User: The target is the CH-rich domain of Neurospora crassa Upf1 (regulator of nonsense transcripts 1 homolog): EKELPPHACAYCGIHSPSSVVKCLTCNKWFCSAKGSAFSSHIVNHLVRARHKEVQLHPESSLGDTVLECYNCGTKNVFILGFIPAKSDTVVVLLCRQPCGASTSTKDMSWDISRWQPLIEDRAFLNWLVTPPTDAEQLRARHLTPPMIAKLEEMWKEA

The starting design is a 64-residue minibinder: PRRRYRGSIAVRRKGDGRPYAAIYLTFFEDGSVDAEPRSERFARFRRSFPSLRALVDALERFLQ

The predicted pose of the binder on its target:
């Protein structure tokens, strides 16, 4: 327990760099596992705590990126998504509104029909925050949804 | 010029769309952008570009 790295998920202890993200409001880390809940741990935390801003792990595929709109800088992950810059191989992070509703932003002209939200089905895109392996989940703490809710309420009271 | 904010570009594999590289960006008030690639393959892009469009055009030519 005390031997877990600082980036271990605050619910379950999973700590693979590609599977965890940091909440910038409270500085706790959460993973992409759902366990017995319908939301991944990171999405569950953000919704329950009303937090919106995250940073990726330095060793993840995109490095220690703070997720923010390239045009306006908003960090609200609930309105952010990826959009191809020209071809599908180069994507940029852009908020759906107001920036996505604009006909052009800076020197770019976006096809909003190709915009994809960061969060779908109560989880971050799998290629952005990779689901943990079965082995990792077997070794993780198994918190029930009521136990998670109690943790979040205790953190709010602190 | 003063720094305005930061962003990023993800480069994805053509077949499955999985990202394999990132380029970190610093945007400035004059519209220019400094690129900081996170992998050696893209080290040539560690420089300033006059705009995001210029960077994207150069990157896509390199990826052809």
């Amino acid at each position: 327990e005390k031997e877990l790295p600082p980036h271990a998920c605050a619910y379950c202890g999973i700590h693979s760099p590609s599977s965890v993200v940091k909440c910038l409001t409270c500085n706790k880390w959460f993973c992409s596992a759902k366990g017995s809940a319908f939301s991944s741990h990171i999405v569950n935390h953000l919704v329950r705590a009303r937090h919106k801003e995250v940073q990726l792990h330095p060793e993840s595929s995109l490095g220690d990126t703070v997720l923010e709109c390239y045009n306006c800088g908003t960090k609200n992950v609930f309105i952010l998504g990826f959009i191809p810059a020209k071809s599908d191989t180069v994507v940029v992070l852009l908020c759906r509104q107001p920036c996505g509703a604009s006909t052009s932003t800076k020197d770019m002209s976006w096809d909003i029909s190709r915009w994809q939200p960061l969060i779908e089905d109560r989880a971050f895109l799998n290629w952005l925050v990779t689901p943990p392996t079965d082995a990792e989940q077997l070794r993780a703490r198994h918190l029930t949804p009521p136990m998670i809710a109690k943790l979040e309420e205790m953190w709010k009271e602190a | 010029p003063r720094r305005r904010y930061r962003g990023s570009i993800a480069v994805r594999r053509k077949g499955d769309g999985r990202p394999y590289a990132a380029i970190y960006l610093t945007f400035f008030e004059d519209g220019s952008v400094d690129a900081e690639p996170r992998s050696e393959r893209f080290a040539r892009f560690r420089r300033s570009f006059p705009s995001l469009r210029a960077l994207v055009d150069a990157l896509e030519r390199f990826l052809q």

Where do they meet?

Advisor: The binder's first strand pairs with the target strand around V91. Its sheet also touches target L62 and Y70, a loop reaches target W127, and its helix lies against target K86, V90 and M108. All structures and outcomes here are computed, with each verdict coming from a score of the predicted interface rather than an experiment.

User: Call the running best the parent sequence. What does R12N+F27L do to it?

Advisor: Binder R12 pairs with the backbone of target T89 and touches V91, while F27 rests on target Y70. The score is about level, so the parent stays. N12 keeps those contacts and adds a hydrogen bond to target D88's backbone, and L27 still meets Y70, suggesting both are adequate stand-ins.

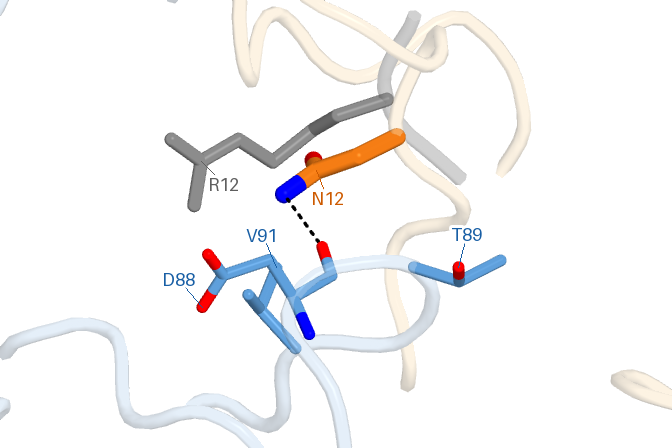
R12N beside target D88, T89 and V91, with the old side chain gray, the new one orange and target residues blue. Only one of the repeated predictions is pictured each time, with dashes for its possible hydrogen bonds; the text goes by what most predictions agree on, which may be fewer bonds.

User: And I9L+E40A?

Advisor: Binder I9 touches target V92, and E40 has no stable partner. This trial ties with the parent, which is retained. L9 meets target V90 instead, perhaps an even hydrophobic trade, and A40 stays unengaged.

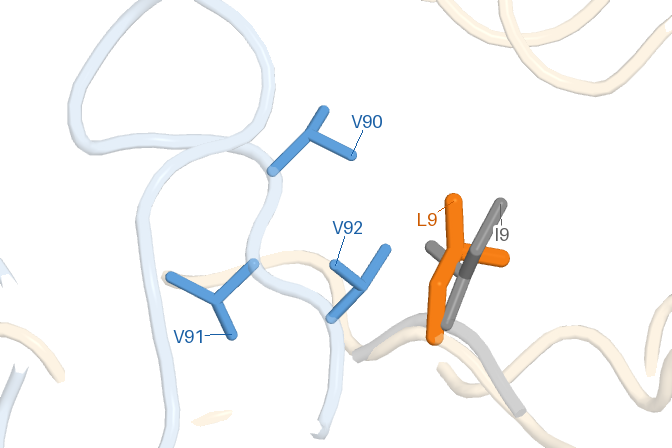
I9L with target V90, V91 and V92.

User: How about A10E+A21Q?

Advisor: Binder A10 touches target L62 and pairs with V91's backbone, while A21 grazes L62. The variant is probably inferior by the score and is dropped. E10 lies against target L62, V91 and W127, where a charge may be unwelcome, though the marginally placed Q21 could also matter.

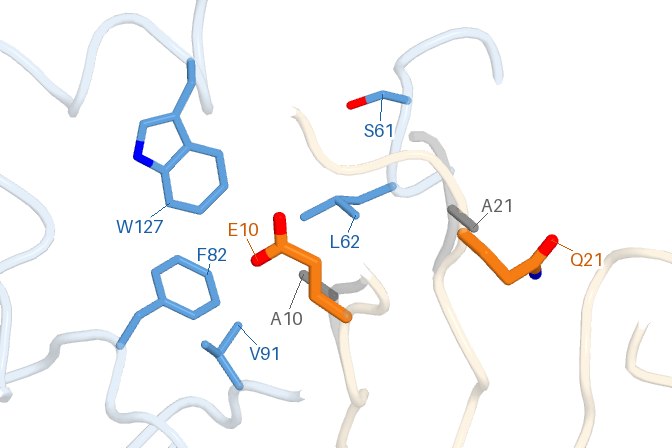
A10E+A21Q near target L62, V91 and W127.

User: What comes of K14R+F27R?

Advisor: Binder K14 has no lasting contact, and F27 sits on target Y70. Far superior by the score, this pair becomes the parent sequence. R27 keeps the Y70 contact and hydrogen-bonds to target N71's side chain and backbone, while R14 only brushes target T89. Arginine plausibly helps by combining a long packing surface with a polar tip, although this trial does not separate the substitutions.

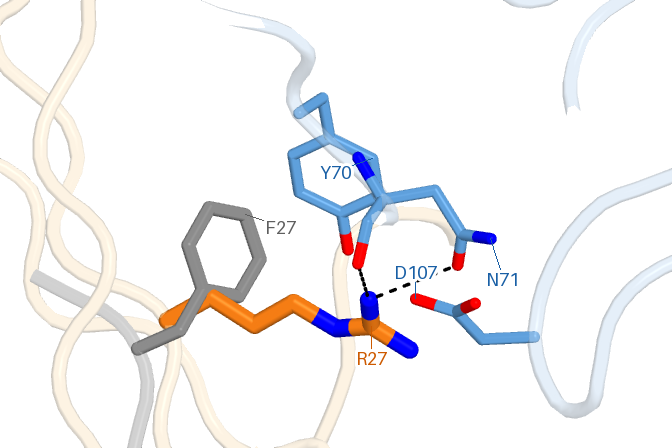
F27R with target Y70, N71 and D107.

User: What about S8T+R14K?

Advisor: Binder S8 hydrogen-bonds to target T65 and L62's backbone, and R14 skims target T89. The score hardly moves, and the parent stands. T8 touches T65 without those bonds, and K14 also skims T89. That tolerance for lysine suggests F27R supplies most of the preceding gain.

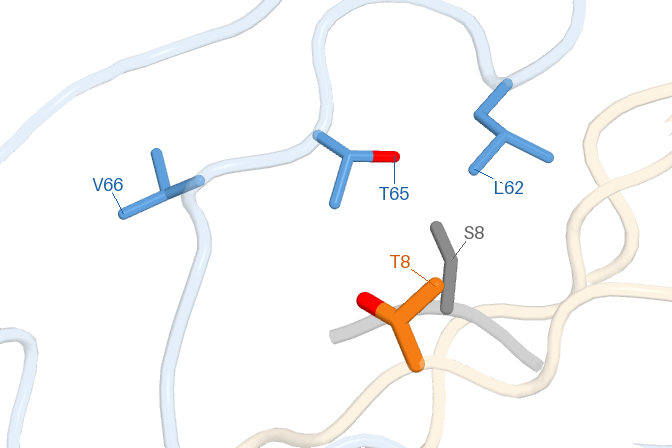
S8T with target L62, T65 and V66.

User: And A10F+R12Q?

Advisor: In this parent, binder A10 offers only a backbone bond to target V91. R12 touches V91 and bonds to the backbones of target D88 and T89. The result is superior by the score, and both substitutions carry forward. The backbone bonds persist, F10 nestles among target L62, T65, F82 and V91, and Q12 adds packing against D88 and T89. The ring likely fills a largely hydrophobic patch, but Q12 may share the credit.

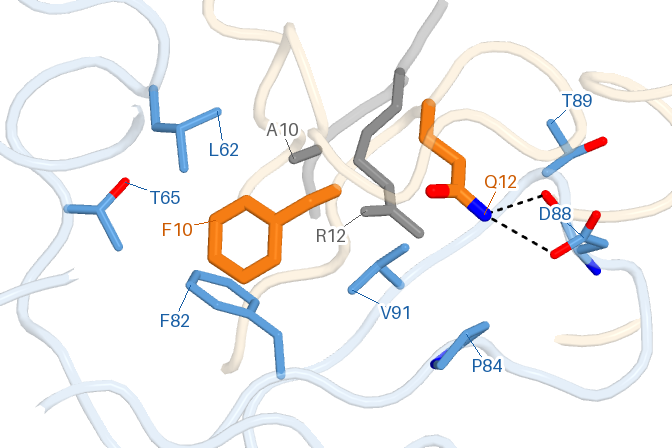
A10F+R12Q among target L62, T65, F82, D88, T89 and V91.

User: How does I9L+A21G fare?

Advisor: Binder I9 now rests on target V90, and A21 lightly meets target S61 and L62. By the score it is far inferior, so it is discarded. L9 touches target V90 and V92, and G21 grazes L62, but F10 loses its packing on T65 and V91, and Q12 its bond to D88. Since I9L is tolerated earlier, glycine loosening the second strand is a reasonable suspect.

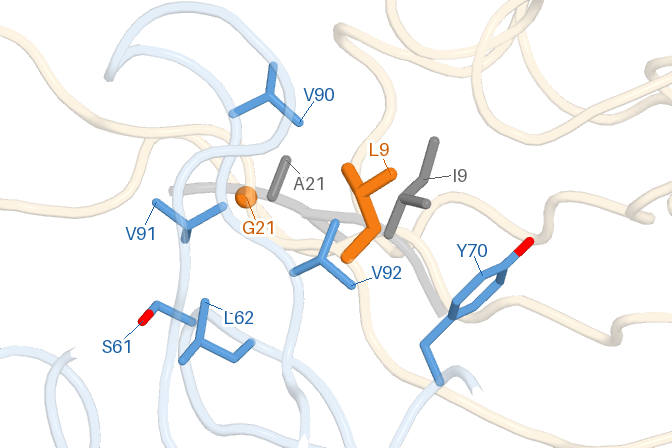
I9L+A21G near target S61, L62, V90 and V92.

User: What does G15W+P19V do?

Advisor: Binder G15 bonds through its backbone to target D88, and P19 touches target W127. The score is essentially unchanged, and neither is kept. V19 additionally reaches target L62 and F82, while W15 finds no stable partner, so gain and loss may cancel.

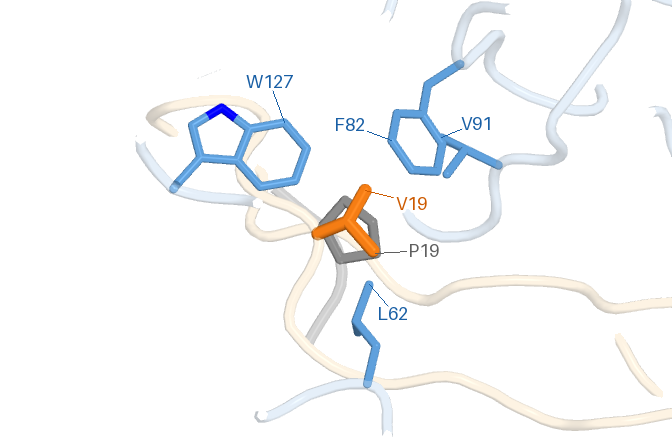
P19V with target L62, F82, V91 and W127.

User: And V11Y+E60N?

Advisor: Binder V11 just reaches target T89, and E60 hydrogen-bonds to target S87. The parent stays, as this trial is far inferior by the score. Y11 spreads over target D88 through V91, with backbone bonds to T89 and V90. Meanwhile N60 lacks the S87 bond, and binder I9 and F10 lose packing. The bulky tyrosine may disturb the strand pairing, though either substitution could be responsible.

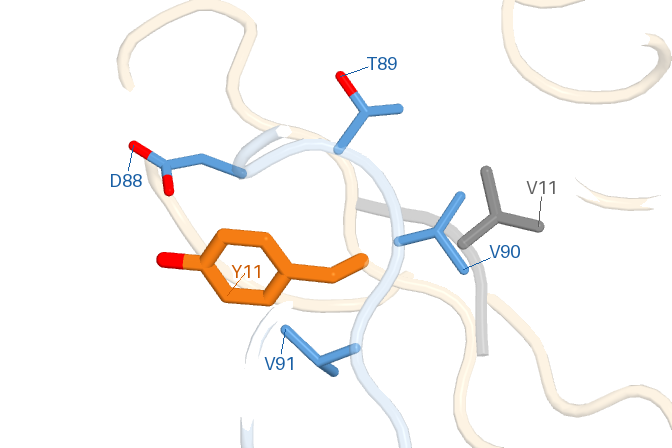
V11Y along target D88, T89, V90 and V91.

User: What happens with Y24H+R41E?

Advisor: Binder Y24 hydrogen-bonds to target D64 and T65, while R41 has no regular contact. Slightly superior by the score, the variant takes over as parent. H24 lies against both target residues and keeps a bond to T65, and E41 remains unengaged. The contacts do not clearly explain this small gain.

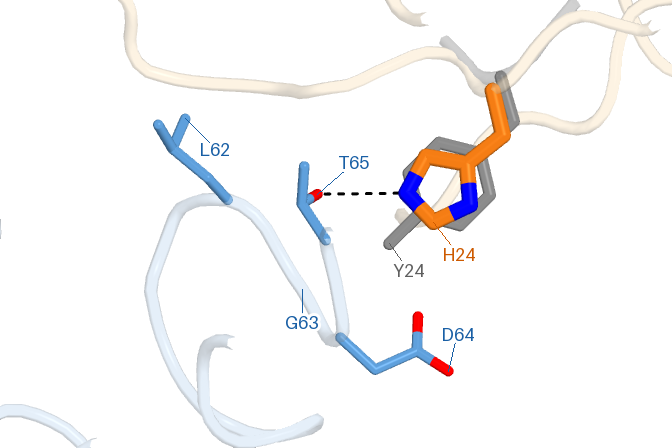
Y24H beside target L62, G63, D64 and T65.

User: How about G7N+R27H?

Advisor: Binder G7 grazes target E68, and R27 now rests on target Y70 and bonds to its backbone. The pair proves superior by the score and is adopted. H27 has no stable contact, but N7 takes up both the packing and the bond to Y70. That job can apparently be done from either strand.

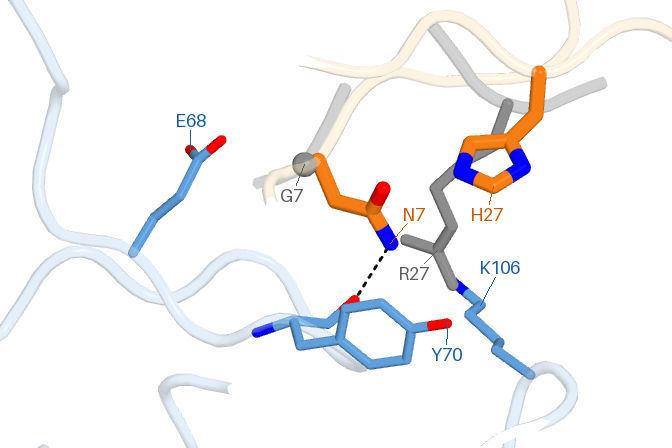
G7N+R27H with target E68, Y70 and K106.

User: And R38N+L59I?

Advisor: Binder R38 forms a salt bridge with target D64, and L59 skims target T89 and V90. The score shows no real difference, leaving the parent in place. N38 bonds to target L62's backbone, possibly offsetting the lost bridge, and I59 stays marginal.

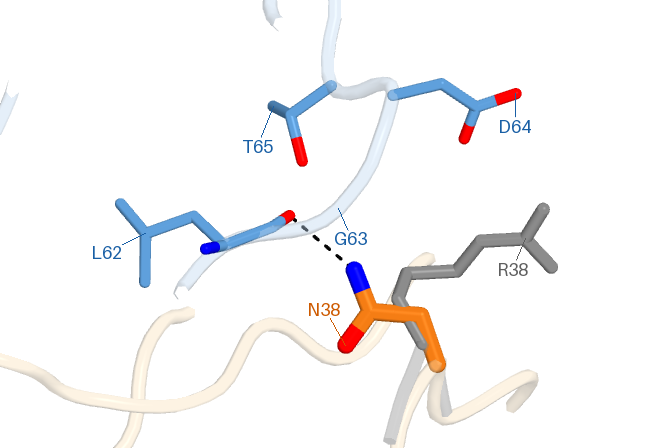
R38N near target L62, G63, D64 and T65.

User: What does N7G+Q12R give?

Advisor: Binder N7 holds target Y70, while Q12 lies against target D88, T89 and V91. This double reversion is inferior by the score and is set aside. G7 scarcely reaches Y70, although binder H27 now bonds to it. R12 gains a salt bridge with D88 but approaches the like-charged target R114. Losing N7's contacts or adding that repulsion could explain the drop.

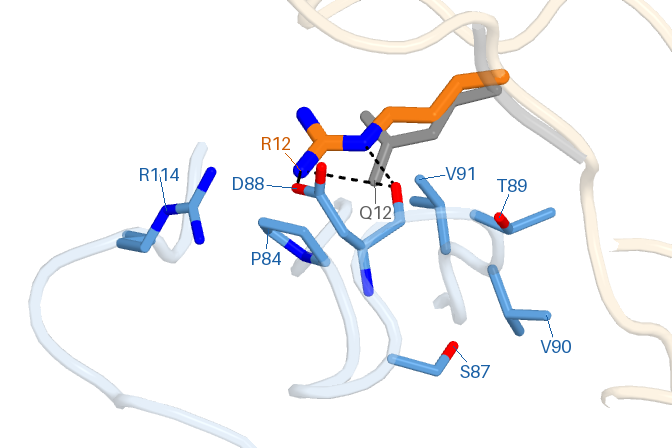
Q12R among target P84, D88, T89, V91 and R114.

User: What about P19V+H24Y?

Advisor: Binder P19 touches target F82, V91 and W127, and H24 bonds to target T65. The trial scores about even, so the parent remains. V19 adds target L62 as binder A22 loses it, and Y24 bonds to the backbones of target D64 and V66. Both positions seem to accept either residue.

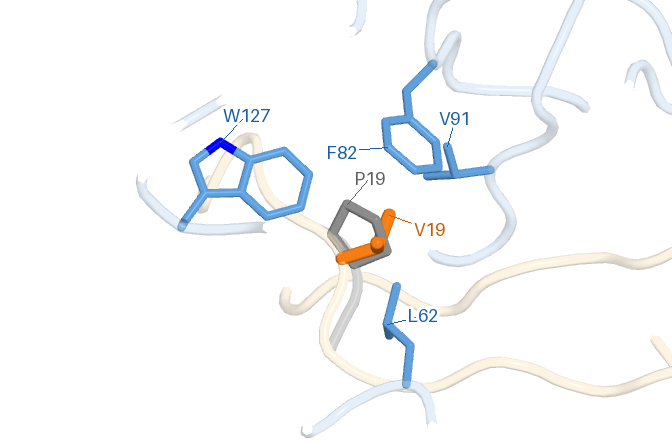
P19V against target L62, F82, V91 and W127.

User: And V11Y+A22L?

Advisor: Binder V11 brushes target T89, and A22 sits on target L62. The outcome is far inferior by the score, and the parent is kept. The binder shifts: Y11 takes up F10's usual partners, target F82 and V91, L22 has no stable contact, and N7 loses target Y70. Both V11Y trials fare badly, suggesting that tyrosine here upsets the strand's alignment, though neither isolates it.

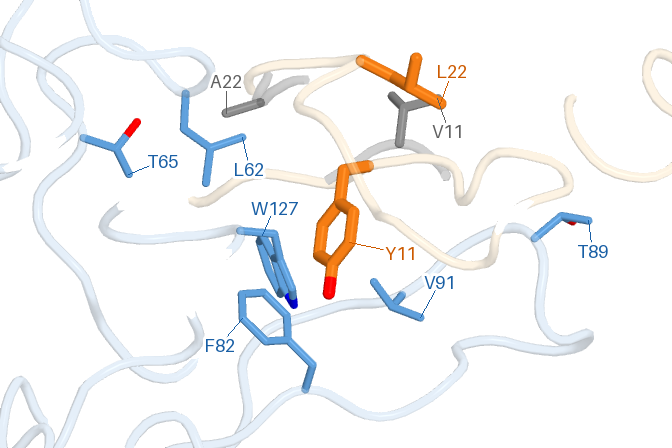
V11Y+A22L near target L62, F82, T89, V91 and W127.

User: Which design is best overall?

Advisor: The parent sequence established by G7N+R27H: PRRRYRNSIFVQRRGDGRPYAAIHLTHFEDGSVDAEPRSEEFARFRRSFPSLRALVDALERFLQ

It carries G7N+A10F+R12Q+K14R+Y24H+F27H+R41E relative to the start, is far superior to it by the score, and has a confidently predicted interface.

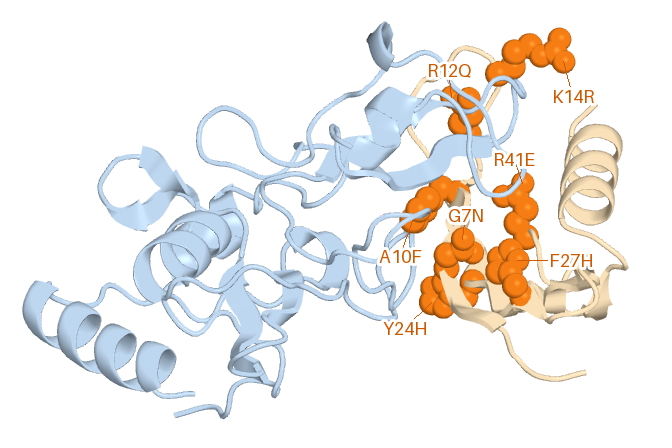
The final complex, with the target pale blue, the binder pale orange and side chains that differ from the start as orange spheres.

User: What does this target want from a binder?

Advisor: The predictions favor backbone pairing from binder positions 10 and 12 to target V91 and T89. Around it, they favor an aromatic at 10 against target L62 and F82, together with a neutral polar side chain at 12. Target Y70 appears best served by a residue that both packs on it and hydrogen-bonds there or to N71, as binder N7 or R27 does.

Support comes from compact nonpolar binder residues at 9, 19 and 22, a hydrogen-bonding ring at 24 near target T65, and E60 reaching target S87. The substitutions to avoid, each seen only in pairs, are chiefly V11Y and A21G, with caution also over A22L, E60N and probably a negative charge at binder position 10.